Single changes to an antibody Fv against a bacterial demethylase

The target is a bacterial demethylase, possibly just one domain of it.

Target sequence: MIEKFKTKVGWTVYKIPAIKTTLWGGFGICDHCNSSTDFGYLIPVLNHYCCEKCFRDWEKTARFYPEDLEVENKRIKYYENILNIIEKRGKE

Starting Fv, numbered sequentially along each chain: VH: QVQLVQSGAEVKKPGSSVKVSCEASGVNFRDSAFSWVRQAPGQGLEWMGGIVVYYELTNYAQKFQGRVTITADGLTSTVYMELSRLRSEDTAVYFCARILHDLKTGKIAIDIWGQGTMVTVSA VL: DIQMTQSPSSLSASVGDRVTITCRASQSIPRRLNWYQQKPGKAPSLLIFSASKLESGVPSRFSGSGSGTDFTLTISSLQPEDFATYYCQQYGPGLYTFGQGTKVEIK

All structures and binding outcomes here are computed predictions, not lab measurements.

The first trial is VH L57→N in CDR-H2, and its predicted effect on binding is negative. A hydrophobic side chain becomes a polar amide of similar size. Neither the starting design nor the variant is placed reliably on the target, so contacts cannot explain the drop. The starting design remains the current lead.

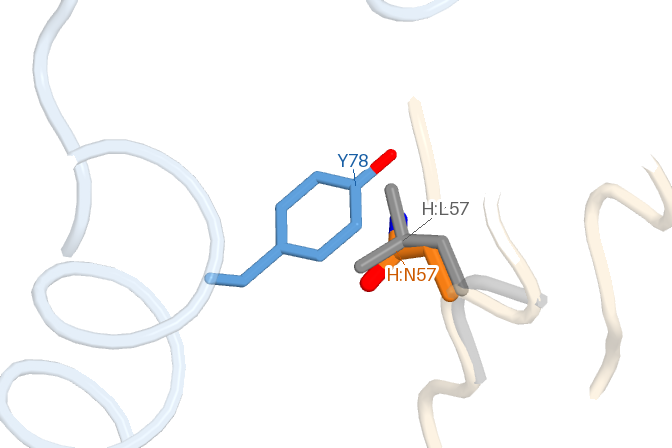
VH L57→N and target Y78, with the old binder laid onto the new pose; the old side chain is gray, the new one orange and target residues blue. Only one of the repeated predictions is pictured each time, with dashes for its possible hydrogen bonds; the text counts only contacts that most of the models share.

Carrying VH D31→S in CDR-H1, the binder is predicted to underperform the current lead. Serine removes a negative charge and leaves a small hydroxyl group. The binding mode is uncertain with either residue, so the aspartate's contribution is unclear, but it stays.

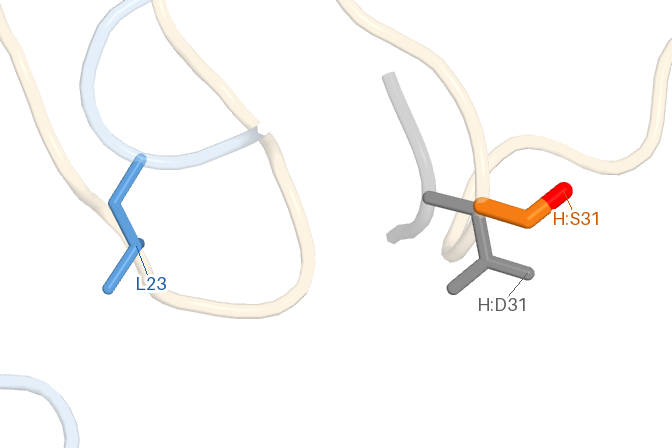
VH D31→S, shown with target L23.

VL P93→E in CDR-L3 comes out as affinity-reducing in the prediction and is dropped. Again there are no dependable contacts to compare. Proline restricts the backbone while glutamate is flexible and charged, so a loss of loop shape is one possible cause.

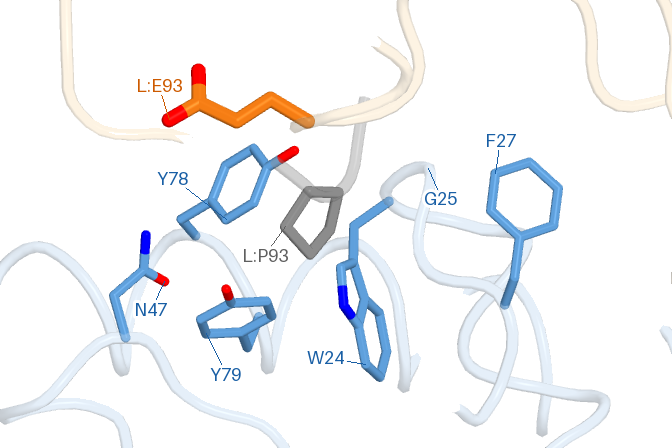
VL P93→E, shown with target W24, G25, F27, N47, Y78 and Y79.

Relative to the current lead, VL S50→W in CDR-L2 makes the modelled interaction weaker. The bulky indole offers far more surface than serine, but the Fv still finds no definite placement on the target. The cause remains open, and serine is retained.

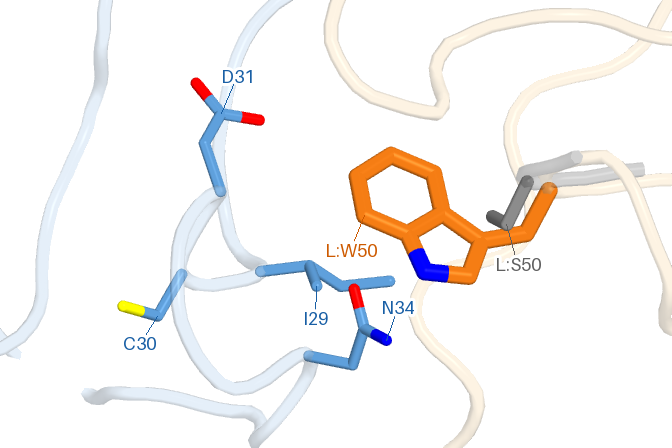
VL S50→W, shown with target I29, C30, D31 and N34.

The computed effect of VL P30→I, in CDR-L1, on binding is neutral. Exchanging the proline ring for a branched hydrocarbon leaves the complex as uncertain as before, with no contacts to interpret. The starting design is still the current lead.

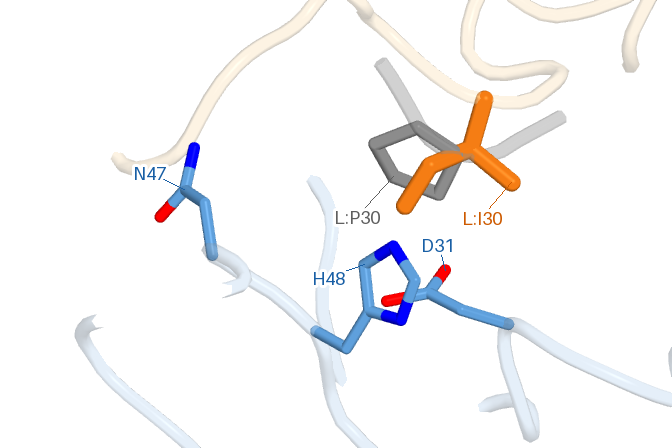
VL P30→I, shown with target D31, N47 and H48.

With VL G92→Q in CDR-L3, the binder outperforms the current lead in predicted binding. The Fv now takes a well-defined position, in which the glutamine only grazes target G25, N47, Y78 and Y79. Such light contact hardly explains the gain. Glycine allows unusual backbone freedom, so replacing it may steady the loop and help its neighbours meet the target. This variant becomes the current lead.

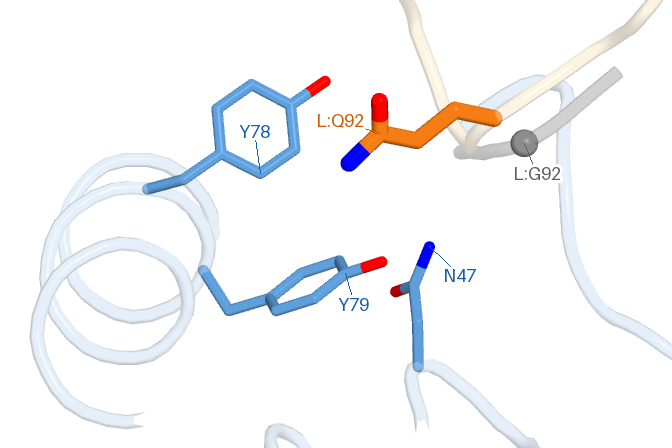
VL G92→Q, shown with target N47, Y78 and Y79.

VL L95→I, further along CDR-L3, is predicted to be affinity-neutral. The leucine just brushes target Y78, and isoleucine, which branches closer to the backbone, makes no consistent contact. Elsewhere, VL Q27 loses its hydrogen bond to target R75. Neither interaction appears decisive, and the change is not kept.

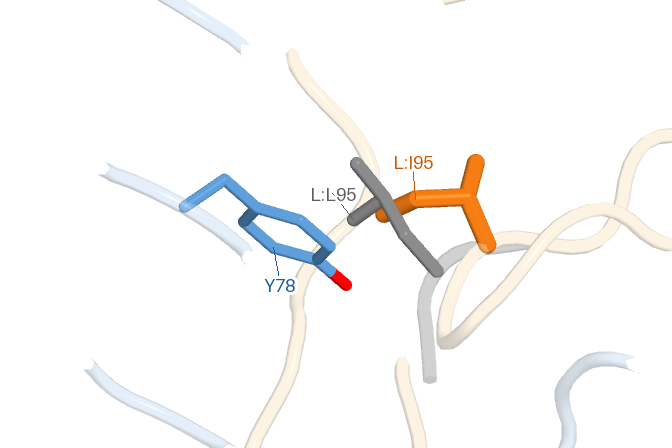
VL L95→I, shown with target Y78.

Compared with the current lead, VL Y91→M in CDR-L3 weakens the predicted interaction. The tyrosine rests against target G26, whereas the methionine variant has no reliable binding mode. Glycine leaves its backbone accessible, and a flat ring may cover that surface better than a flexible thioether chain. The tyrosine stays.

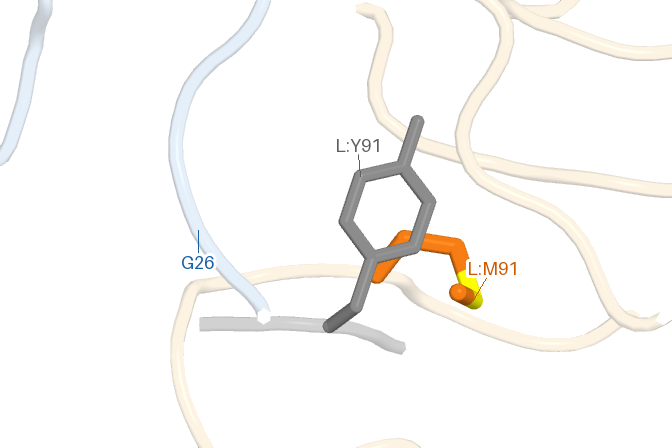
VL Y91→M, shown with target G26.

VH L103→I in CDR-H3 has a negative effect on modelled binding. The leucine nestles against target A18, I19, T22 and G28, and with isoleucine the placement of the Fv becomes doubtful. The two residues are equal in size and similarly hydrophobic, which points to shape: moving the branch may spoil the fit or disturb the loop. Leucine is retained.

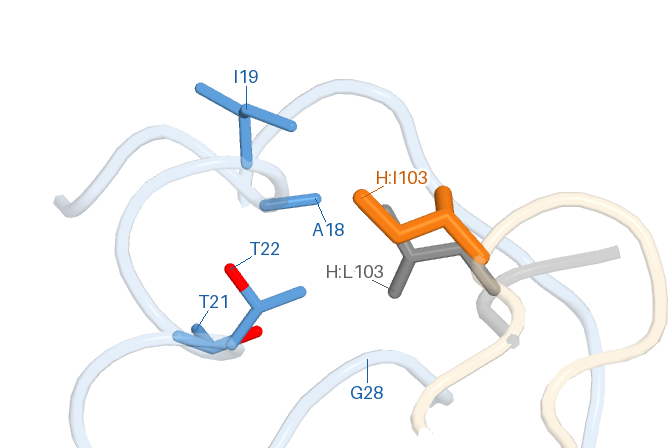
VH L103→I, shown with target A18, I19, T21, T22 and G28.

The binder carrying VH Y54→R in CDR-H2 is predicted to underperform the current lead by a wide margin. The tyrosine makes a backbone hydrogen bond to target R89, while the variant cannot be positioned with confidence. Arginine has the same backbone atoms, so that bond alone does not explain the loss. Repulsion from the positively charged target R89 is plausible, as is a shift in the loop. The change is discarded.

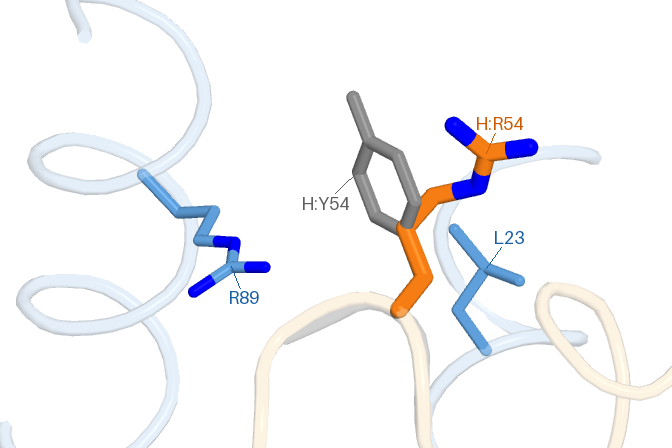
VH Y54→R, with the variant laid onto the earlier design's pose, shown with target L23 and R89.

VL P93→V in CDR-L3 is computed to be strongly affinity-reducing. In the current lead, this proline sits against target W24, G26, F27 and Y79, and its backbone hydrogen-bonds to target Y78. With valine, the defined binding mode is lost. Both charged glutamate and hydrophobic valine fare worse here, which suggests that proline's ring shape and backbone restraint are what suit this aromatic patch. The proline stays.

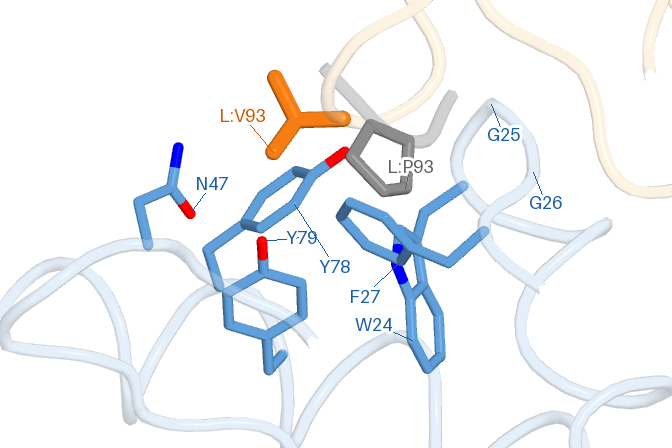
VL P93→V, shown with target W24, G25, G26, F27, N47, Y78 and Y79.

Relative to the current lead, VH G106→K in CDR-H3 makes the predicted interaction stronger. The glycine scarcely reaches target I29. Lysine lies against it and hydrogen-bonds to the backbone of target N34, and VH I108 also gains contact with target I29. Lysine probably suits the spot because its hydrocarbon stem can cover a hydrophobic residue while its amine reaches a carbonyl beyond. The change is carried forward alongside VL Q92.

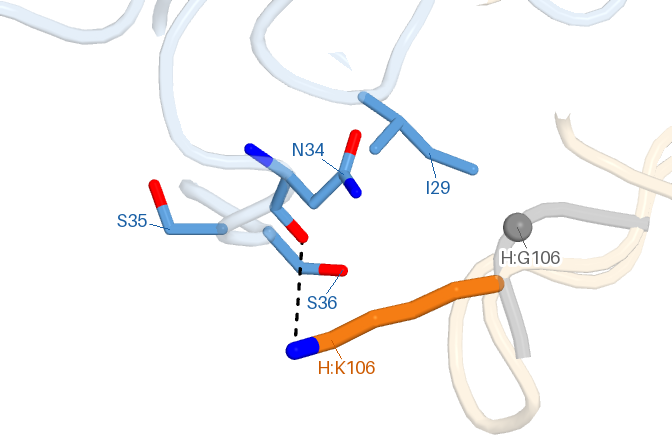
VH G106→K, shown with target I29, N34, S35 and S36.

The effect of VL P30→Y, in CDR-L1, on modelled binding is positive. Tyrosine keeps the proline's contacts with target D31 and H48 and adds a hydrogen bond to the backbone of target L46. Isoleucine was neutral here, though in an earlier background, so the ring's reach and hydroxyl may matter more than hydrophobicity.

The rest of the interface shifts too. VH L57 gains contact with target I86, and VL P93 with target G25. Meanwhile VH H101 loses its hydrogen bond to the backbone of target T21, VH L103 its packing with target A18, and VH K106 its packing with target I29. The new bond may therefore be only part of the explanation. The tyrosine joins the current lead.

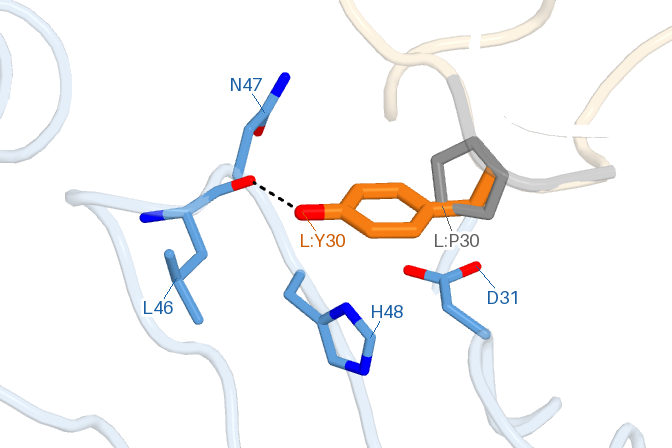
VL P30→Y, shown with target D31, L46, N47 and H48.

With VH I108→T in CDR-H3, the binder roughly matches the current lead in predicted binding. Isoleucine contacts target G25 and I29, while the smaller, more polar threonine keeps only the former. VH K106 also loses its hydrogen bond to target N34. However, VH H101 and VH L103 now meet target I29, which may compensate. The current lead keeps its isoleucine.

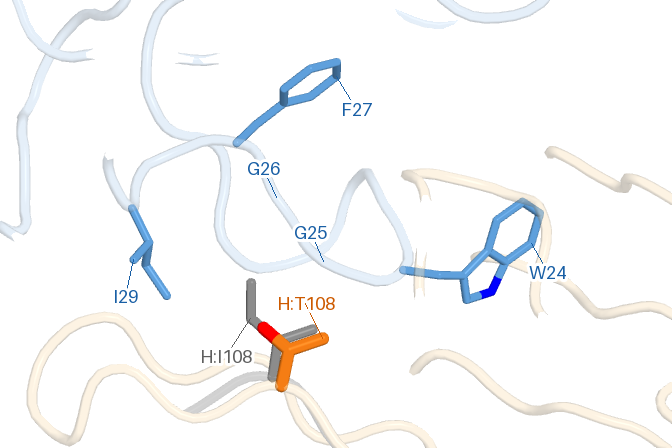
VH I108→T, shown with target W24, G25, G26, F27 and I29.

VH G50→L in CDR-H2 registers as affinity-neutral in the prediction. The glycine lies at the edge of contact with target W24, and leucine, despite its bulk, makes no lasting contact. VH V52 loses its packing with target W24, as does VH L57 with target W24 and I86. In exchange, VH Y54 gains packing and a backbone hydrogen bond with target R89, and VH H101 regains its bond to the backbone of target T21. These shifts seem to cancel, and the change is not kept.

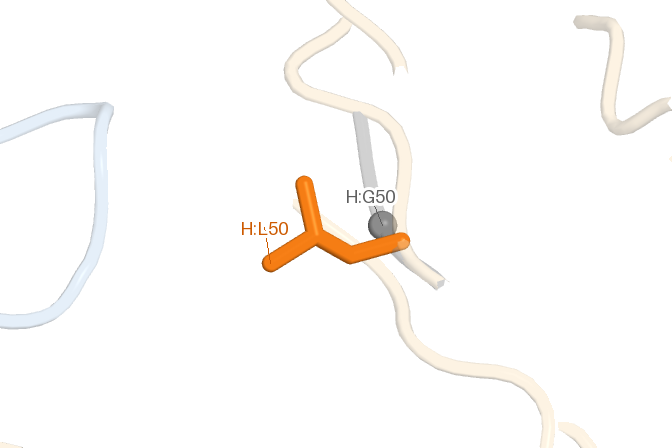
VH G50→L, with no target residue close enough to be drawn.

The best design overall combines VL G92→Q, VH G106→K and VL P30→Y. Its predicted binding is far better than that of the start, and its interface is modelled with confidence.

Final Fv: VH: QVQLVQSGAEVKKPGSSVKVSCEASGVNFRDSAFSWVRQAPGQGLEWMGGIVVYYELTNYAQKFQGRVTITADGLTSTVYMELSRLRSEDTAVYFCARILHDLKTKKIAIDIWGQGTMVTVSA VL: DIQMTQSPSSLSASVGDRVTITCRASQSIYRRLNWYQQKPGKAPSLLIFSASKLESGVPSRFSGSGSGTDFTLTISSLQPEDFATYYCQQYQPGLYTFGQGTKVEIK

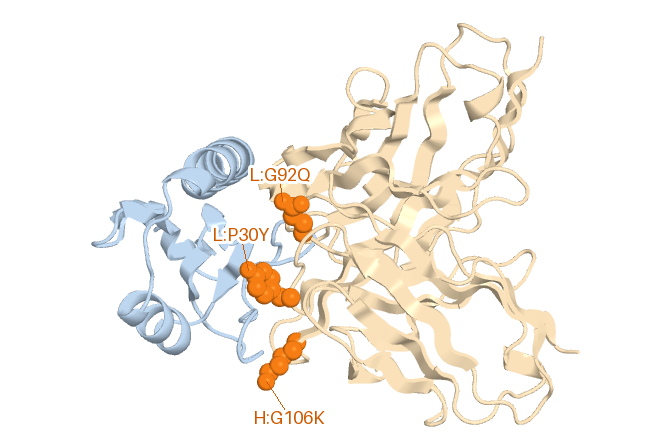
The whole final complex, with the target pale blue, the binder pale orange and the side chains that differ from the start as orange spheres.

The predictions favor a binder that surrounds target W24 and fits closely against the glycine-rich loop after it. VH V52, L57, N59 and I99 and VL Y96 all meet that tryptophan, mostly with aliphatic or aromatic side chains. VH L57 also covers target I82, I85 and I86 on a helix, which may be why asparagine fares worse there. The preferred residues along the target loop are proline at VL 93, tyrosine at VL 91 and leucine at VH 103, with glutamine rather than glycine at VL 92, possibly for loop support.

Around that core, the predictions favor side chains that can reach the target's backbone with a hydrogen bond, notably lysine at VH 106 and tyrosine at VL 30. Charges are complementary in the modelled complex: VH E56 pairs with target R89, which VH Y55 also contacts, and VL R32 pairs with target D31, although no trial tests these binder residues.

The changes most clearly disfavored are replacing VL P93 and putting arginine at VH 54. Serine at VH 31 and tryptophan at VL 50 also fare worse, for unclear reasons. VL 95, VH 108 and VH 50 tolerate the changes tried without gaining from them, whereas at the closely packed VH 103 even an isomer lowers predicted binding.